Designing a nanobody against a bacterial SCP2 domain-containing protein

How does a binder cover a surface that is both greasy and charged? On this bacterial SCP2 domain-containing protein, the site combines helices bearing leucines and a tryptophan with a short strand, connecting loops and several basic side chains. A nanobody has to bury hydrocarbon here without leaving polar groups stripped of both water and partners.

Target sequence: MAEVKVKEGEELNGLGVILKETMDKNLQDPGKYRAVEKLNASVVIRETSSRVAVTLHFRRGEIEIQNDAIERPTAYQEAGFENLAYISSGQLSPTWALLTGKMRVRGNLLTLLKISRIMVLKG

Starting nanobody (VHH): EVQLVESGGGLVQPGGSLRLSCAASGFTFRLYLLAWYRQAPGKGRELVAGIVDEDNTAYADSVKGRFTISRDNAKNTLYLQMNSLRPEDTAVYYCAATAFNRVIFGSVFDYWGQGTLVTVSS

Modelled complex:
Amino acid sequence: MAEVKVKEGEELNGLGVILKETMDKNLQDPGKYRAVEKLNASVVIRETSSRVAVTLHFRRGEIEIQNDAIERPTAYQEAGFENLAYISSGQLSPTWALLTGKMRVRGNLLTLLKISRIMVLKG
Amino acid sequence: EVQLVESGGGLVQPGGSLRLSCAASGFTFRLYLLAWYRQAPGKGRELVAGIVDEDNTAYADSVKGRFTISRDNAKNTLYLQMNSLRPEDTAVYYCAATAFNRVIFGSVFDYWGQGTLVTVSS
């Protein structure tokens, strides 16, 4: 069973808890797991207003989450809490959020789109 | 010199179909985020659909299920297949492009075509 592992010694902040729960559920789908299985990347996700952030580490089939942003991630994504929640719940497409400016990104956009398949709750 | 040239617009009856094309030149097409916008008479320009690749597309609610965006990187061409057209789809349609590596904060399209008119009327 694939799951996102918390960096040793950390208790995830609220953003991290929500993201881990969502990703753990999605990783039970083999197709979604395969979408990120070969990925080797680091991704920062930040909430705009509070500046709370987490970093995801994809290491070719192993996924780890930690609090706070690292420097020079492969990709960076930032949005306000409502838009992050809408994306996570499936109410707002990540692609639509990008196109309309509801989400800000930097770095490798294709990496962000690959991981979006495990960050969105299905109904 | 970047060029985006739309074609395929015209007059069509409600319920009909049109396929718009946008021929691109002057940049490495496969490295660009692409979109279709439209502007109806007396209204602002609105996003219709956007595409990163075949697995990452998005549509305005008003066109979901009726319009399909696609891209052919070998032909440097963006498409919009428009089915079940309605009078409210009447607008000038524009293609737009921006490089993946210029997507920093916010969505700003660097390049725009001159537009092609679609009129849906009985």

Residues are numbered sequentially along each chain, not by an antibody scheme. All structures and outcomes are computed rather than measured, each effect reflecting how a model rates the predicted interface. Each mutant is built on and compared with the current lead, which at first is the starting nanobody.

1. Ser107Gly removes a side chain from CDR3. The serine lies against target Leu99 and hydrogen-bonds to its backbone. The mutant is predicted to bind far more tightly than the start and becomes the current lead. Gly107 only grazes target Leu98 through Gly101, but contacts shift elsewhere: binder Ile104 meets target Arg104 and Arg106, binder Val52 reaches target Leu109, and binder Phe105 leaves target Arg104. Glycine takes little room and allows unusual backbone angles, so it may let the loop settle in a way worth more than the lost hydrogen bond.

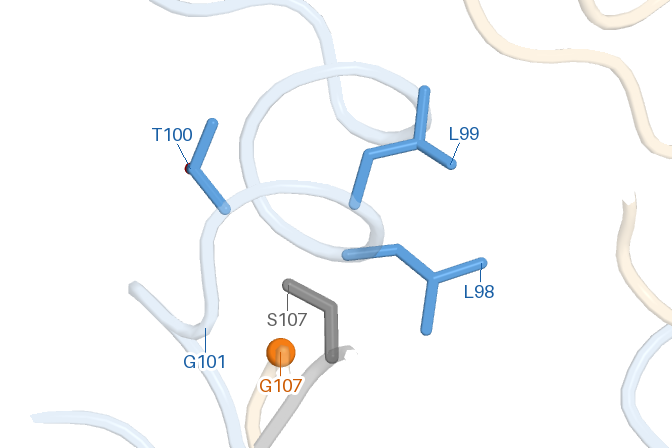
Ser107Gly beside target Leu98, Leu99, Thr100 and Gly101, with the old side chain gray, the new residue orange and the target's residues blue. Throughout, dashed lines are the polar contacts of just the one model drawn; only those that persist from model to model count as bonds in the text.

2. Phe100Leu/Val103Asp/Ile104Asp trims an aromatic residue and puts two acids into CDR3. Beforehand, Phe100 rests on target Leu109, Val103 brushes target Val105 and Arg106, and Ile104 lies against target Arg104 and Arg106. Adding these substitutions is expected to make binding tighter, and all three are carried forward. Asp104 forms a salt bridge with target Arg104, while Asp103 only skims target Arg106. The backbones of binder Leu100 and Arg102 hydrogen-bond to those of target Leu109 and Gly107, respectively. Binder Phe109 sits on target Leu99, as it did at the start, and binder Val52 loses target Leu109. Charge complementarity and backbone pairing plausibly both help, but no substitution can be credited alone.

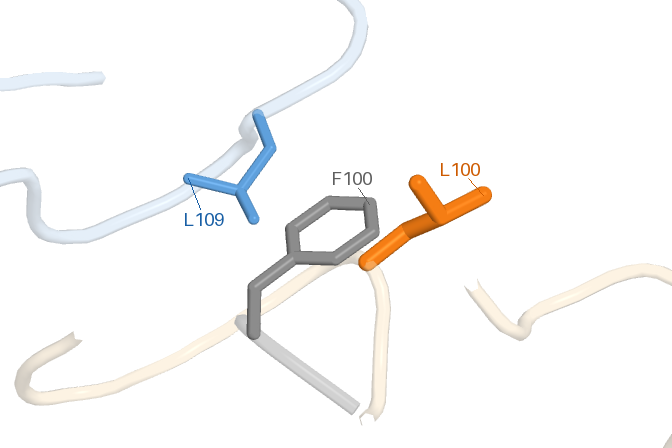
Phe100Leu beside target Leu109, with the old binder laid onto the new pose.

3. Ala99Ser adds a hydroxyl to a CDR3 residue that hardly reaches target Leu109. The prediction is essentially no change in binding, so the current lead keeps alanine. Serine makes the same marginal contact, probably too peripheral for the hydroxyl to matter.

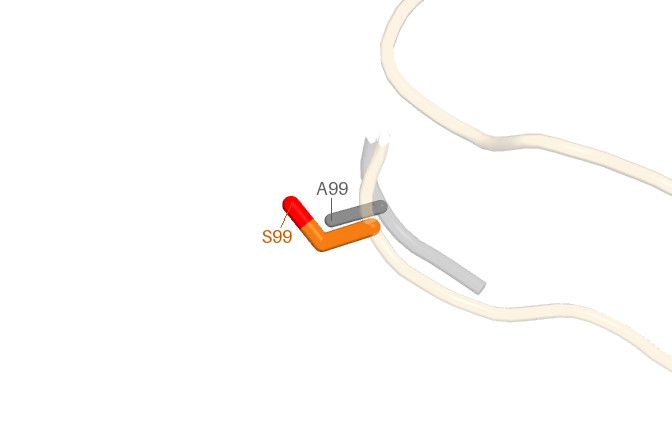
Ala99Ser, with no target residue close enough to be drawn.

4. Asn56Arg puts a long, positive side chain in CDR2, where asparagine touches target Leu113. The computed effect on binding is neutral, and the substitution is not kept. Arginine contacts target Leu110 as well as Leu113, and binder Arg102 picks up target Leu109. Extra contact need not pay: any benefit may be offset by bringing a charge to a helix that is itself hydrophobic and basic.

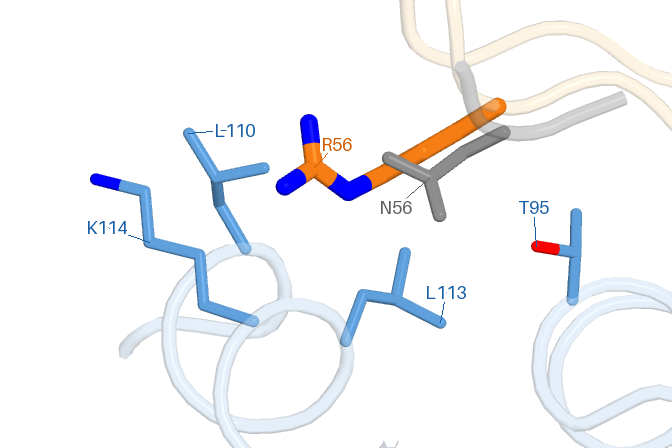
Asn56Arg with target Thr95, Leu110, Leu113 and Lys114.

5. Ala58Ile enlarges a CDR2 side chain that sits against target Thr95 and Trp96. With this substitution, predicted binding is compromised, and the current lead stands. Isoleucine touches the same target residues, while binder Asn56 loses target Leu113. The likely reading is that the larger group finds no new partner and nudges the rest of CDR2 away.

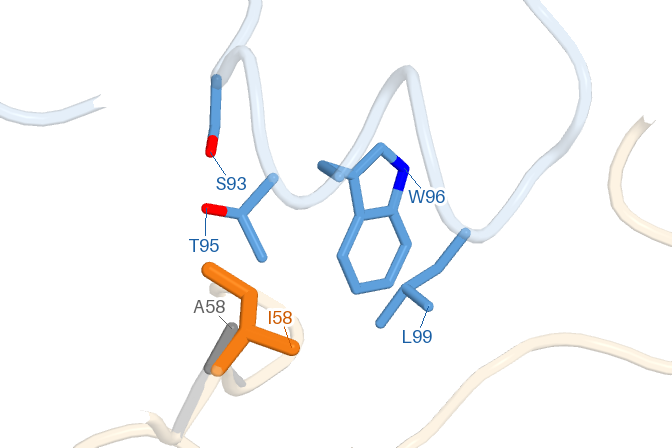
Ala58Ile with target Ser93, Thr95, Trp96 and Leu99, the old binder laid onto the new pose.

6. Leu33Ile/Asn56Phe alters CDR1, where leucine contacts target Leu99, and CDR2, where asparagine contacts target Leu113. The modelled complex is tighter than that of the current lead, which this mutant replaces. Phe56 spreads across target Leu110, Leu113, Lys114 and Arg117. Ile33 contacts target Leu109 instead of Leu99, and binder Phe105 also gains target Leu109. An aromatic ring can cover both leucines and the hydrocarbon stems of lysine and arginine, which makes Phe56 an attractive explanation, although this pair does not separate its share from that of Ile33.

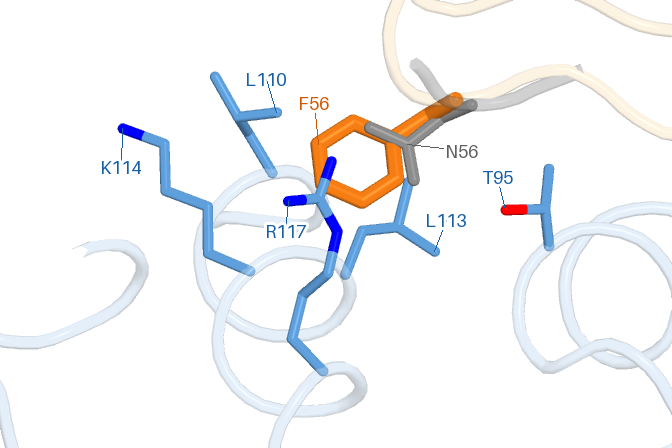
Asn56Phe with target Thr95, Leu110, Leu113, Lys114 and Arg117.

7. Ala58Thr puts a small, branched, polar side chain where alanine meets target Thr95 and Trp96. Adding it is expected to make binding no different, so alanine stays. Threonine keeps those neighbours, and binder Ile33 and Phe105 gain contact with target Leu99 to no evident benefit. Threonine branches as isoleucine does, which suggests that bulk was the earlier problem, though the two are tested in different leads.

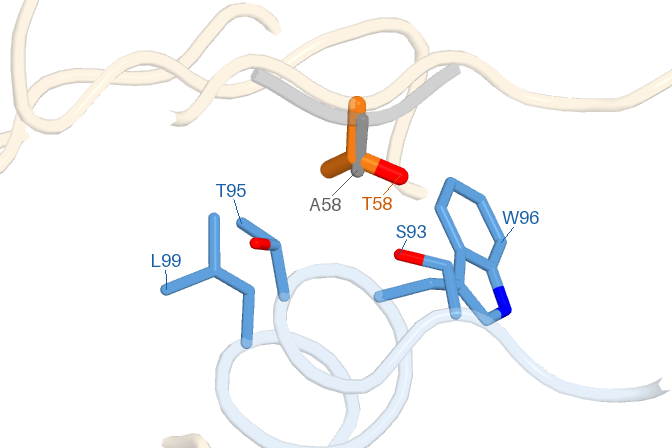
Ala58Thr with target Ser93, Thr95, Trp96 and Leu99.

8. Val52Asn/Tyr59Ser/Phe105Leu changes CDR2 and CDR3 together. Val52 leans on target Leu113, and Tyr59 grazes target Trp96. Phe105 nestles among target Leu98, Val105 and Leu109, with its backbone hydrogen-bonded to that of the valine. The prediction is greatly reduced binding, and the mutant is set aside. It cannot be placed reliably on the target, so its contacts offer no explanation. Making Val52 polar and shrinking Phe105 could each undermine hydrophobic packing, but the blame cannot be divided among the three substitutions.

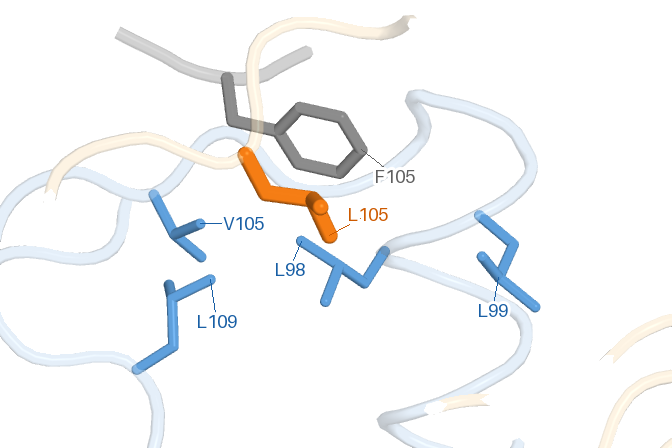
Phe105Leu with target Leu98, Leu99, Val105 and Leu109.

9. Phe56Arg replaces the ring lying across target Leu110, Leu113, Lys114 and Arg117. The computed effect is unfavorable for binding, and phenylalanine is retained. Arginine holds only target Leu113, and binder Phe109 loses target Leu99. This single substitution isolates position 56: arginine, earlier about equal to asparagine, falls short of phenylalanine. Poorer coverage of the helix is the likely cause, perhaps with repulsion from its basic residues.

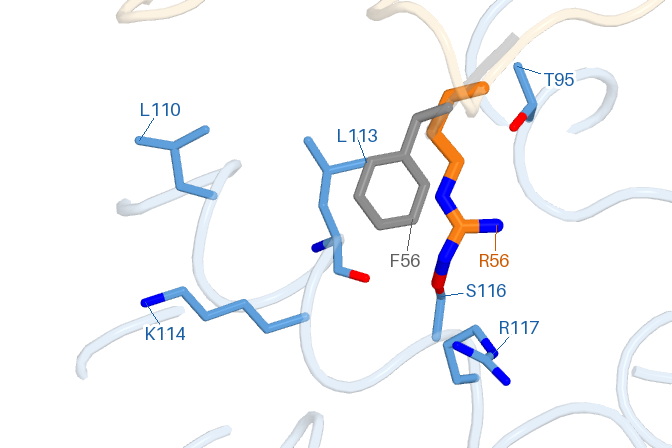
Phe56Arg with target Thr95, Leu110, Leu113, Lys114, Ser116 and Arg117.

10. Asn101Asp turns a CDR3 amide, hydrogen-bonded to the backbone of target Asn108, into a carboxylate of similar shape. If it is made, binding is predicted to be largely untouched, and the current lead stays. Aspartate rests against target Gly107 and no longer makes the hydrogen bond. That bond may be worth little, as is common where water competes, or the new contact may compensate.

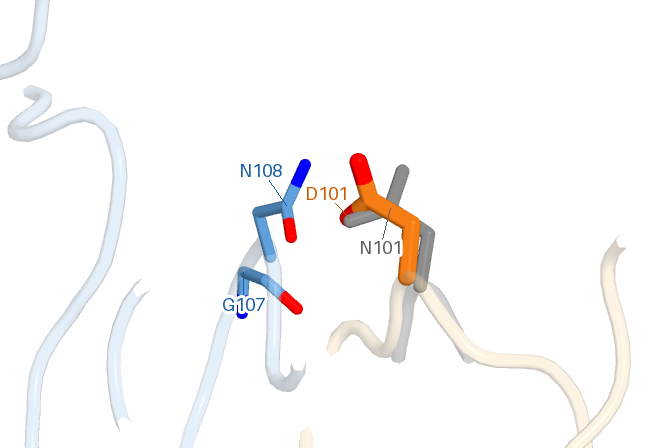
Asn101Asp with target Gly107 and Asn108.

11. Phe109Tyr adds a hydroxyl to the CDR3 ring that sits on target Leu99. The mutant is modelled to bind about as tightly as the current lead and is not adopted. Tyrosine hydrogen-bonds to the backbone of target Leu99, apparently an even trade of nonpolar contact for polar.

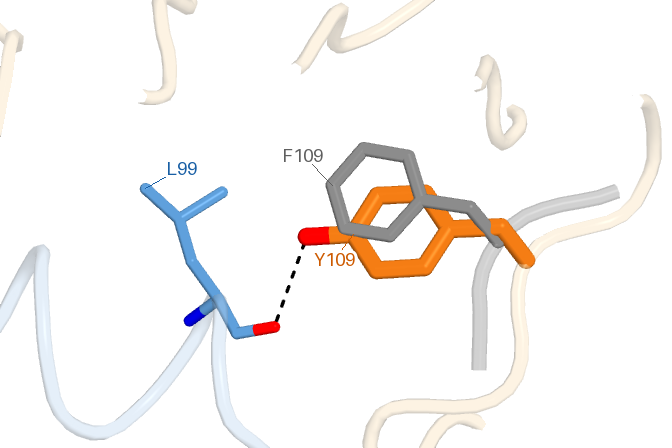
Phe109Tyr beside target Leu99.

12. Gly50Lys/Phe56Tyr/Ala58Ser makes CDR2 more polar. Gly50 lies just within reach of target Leu99, Phe56 covers target Leu110, Leu113, Lys114 and Arg117, and Ala58 meets target Thr95 and Trp96. Adding the three is expected to make binding much weaker, and none is kept. No trustworthy arrangement of the complex emerges, so new contacts cannot be read. A long, charged lysine in the space of a glycine near a target leucine is a reasonable suspect, but none of these substitutions is tested alone.

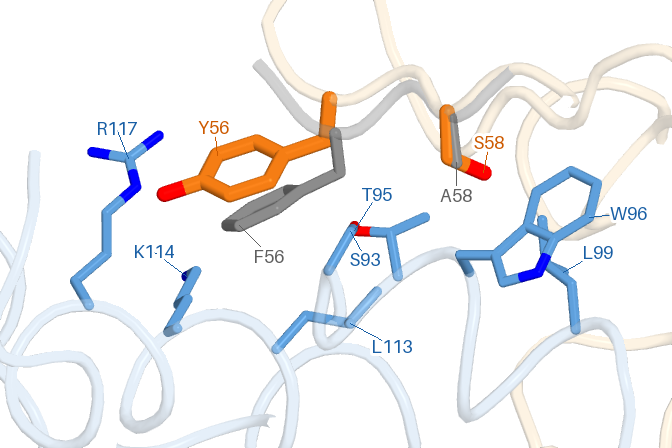
Phe56Tyr and Ala58Ser with target Ser93, Thr95, Trp96, Leu99, Leu113, Lys114 and Arg117, the mutant laid onto the earlier design's pose.

13. Thr98Arg/Leu100Gln alters two CDR3 residues. Thr98 has no consistent contact with the target, whereas Leu100 lies against target Leu110 and pairs its backbone with that of target Leu109. The prediction is reduced binding, so the current lead is unchanged. Arg98 finds no stable partner, and Gln100 merely brushes target Leu109. Binder Arg102 also loses its backbone bond to target Gly107, binder Phe105 loses target Leu109, and binder Phe56 loses target Arg117. Leucine may help seat the whole loop, though Arg98 could also disturb it indirectly.

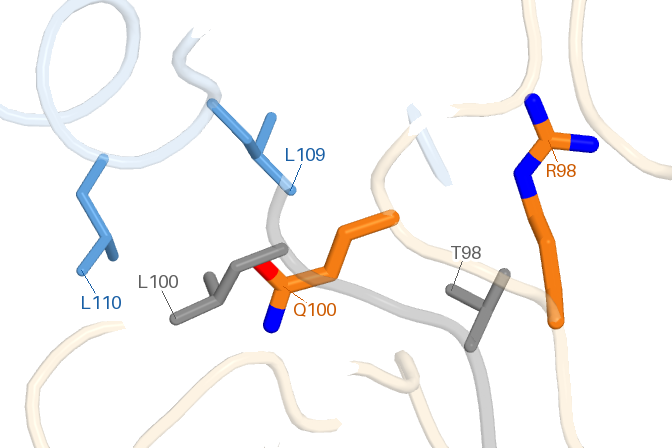
Leu100Gln and Thr98Arg with target Leu109 and Leu110.

14. Phe56Asp puts a short acid in place of the ring that spans target Leu110, Leu113, Lys114 and Arg117. The modelled effect on binding is unfavorable, and phenylalanine stays. Aspartate touches only target Leu113 and forms no salt bridge, while binder Phe105 loses target Leu109. Since both charges fare worse than phenylalanine, this position seems to reward broad nonpolar coverage despite the basic residues nearby.

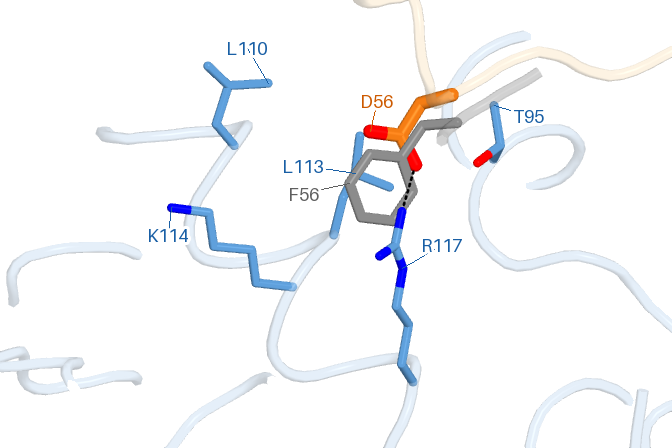
Phe56Asp with target Thr95, Leu110, Leu113, Lys114 and Arg117.

15. Tyr59Pro removes an aromatic ring and constrains the backbone at a CDR2 position that skims target Trp96. With this substitution, predicted binding is about the same, and the current lead is kept. Proline makes the same glancing contact, suggesting that the tyrosine contributes little to the interface. This hints that the loss in mutant 8 comes mainly from position 52 or 105, although serine at 59 is not tested alone.

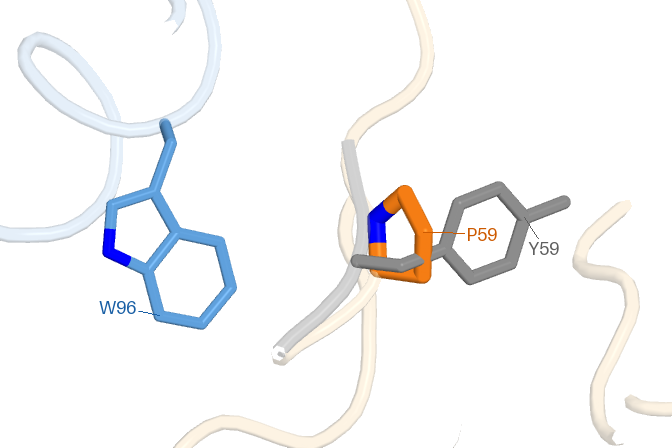
Tyr59Pro beside target Trp96.

The best design overall is mutant 6, which differs from the start by Leu33Ile/Asn56Phe/Phe100Leu/Val103Asp/Ile104Asp/Ser107Gly. It is predicted to bind far better than the starting nanobody, and its interface is modelled with confidence.

Final sequence: EVQLVESGGGLVQPGGSLRLSCAASGFTFRLYILAWYRQAPGKGRELVAGIVDEDFTAYADSVKGRFTISRDNAKNTLYLQMNSLRPEDTAVYYCAATALNRDDFGGVFDYWGQGTLVTVSS

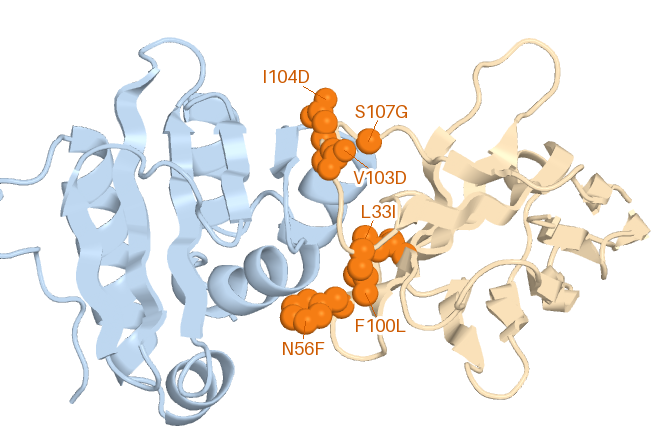
The whole final complex, with the target pale blue, the binder pale orange and the side chains that differ from the start as orange spheres.

Against this target, the predictions favor a binder that covers the helical leucines with nonpolar side chains. The clearest preference is for phenylalanine at binder position 56, across target Leu110, Leu113, Lys114 and Arg117. Binder Phe105 and Ile33 meet target Leu109, while binder Leu100 and Val52 meet target Leu110 and Leu113, respectively, although these four positions are changed only in combinations. Binder Ala58 and the unvaried framework residues Leu47 and Ala60 surround target Trp96.

In CDR3, the predictions favor glycine over serine at 107 and a loop whose backbone pairs with target Val105, Gly107 and Leu109. Aspartate at binder position 104, opposite target Arg104, belongs to a favorable combination. There is some latitude in the binder, since Thr58, Pro59, Ser99, Asp101 and Tyr109 each leave predicted binding about the same. The changes to avoid are a charge of either sign in place of Phe56, a side chain as bulky as isoleucine at 58 and, with less certainty about the individual causes, combinations that put lysine at 50, make 52 or 100 polar, or remove the ring at 105.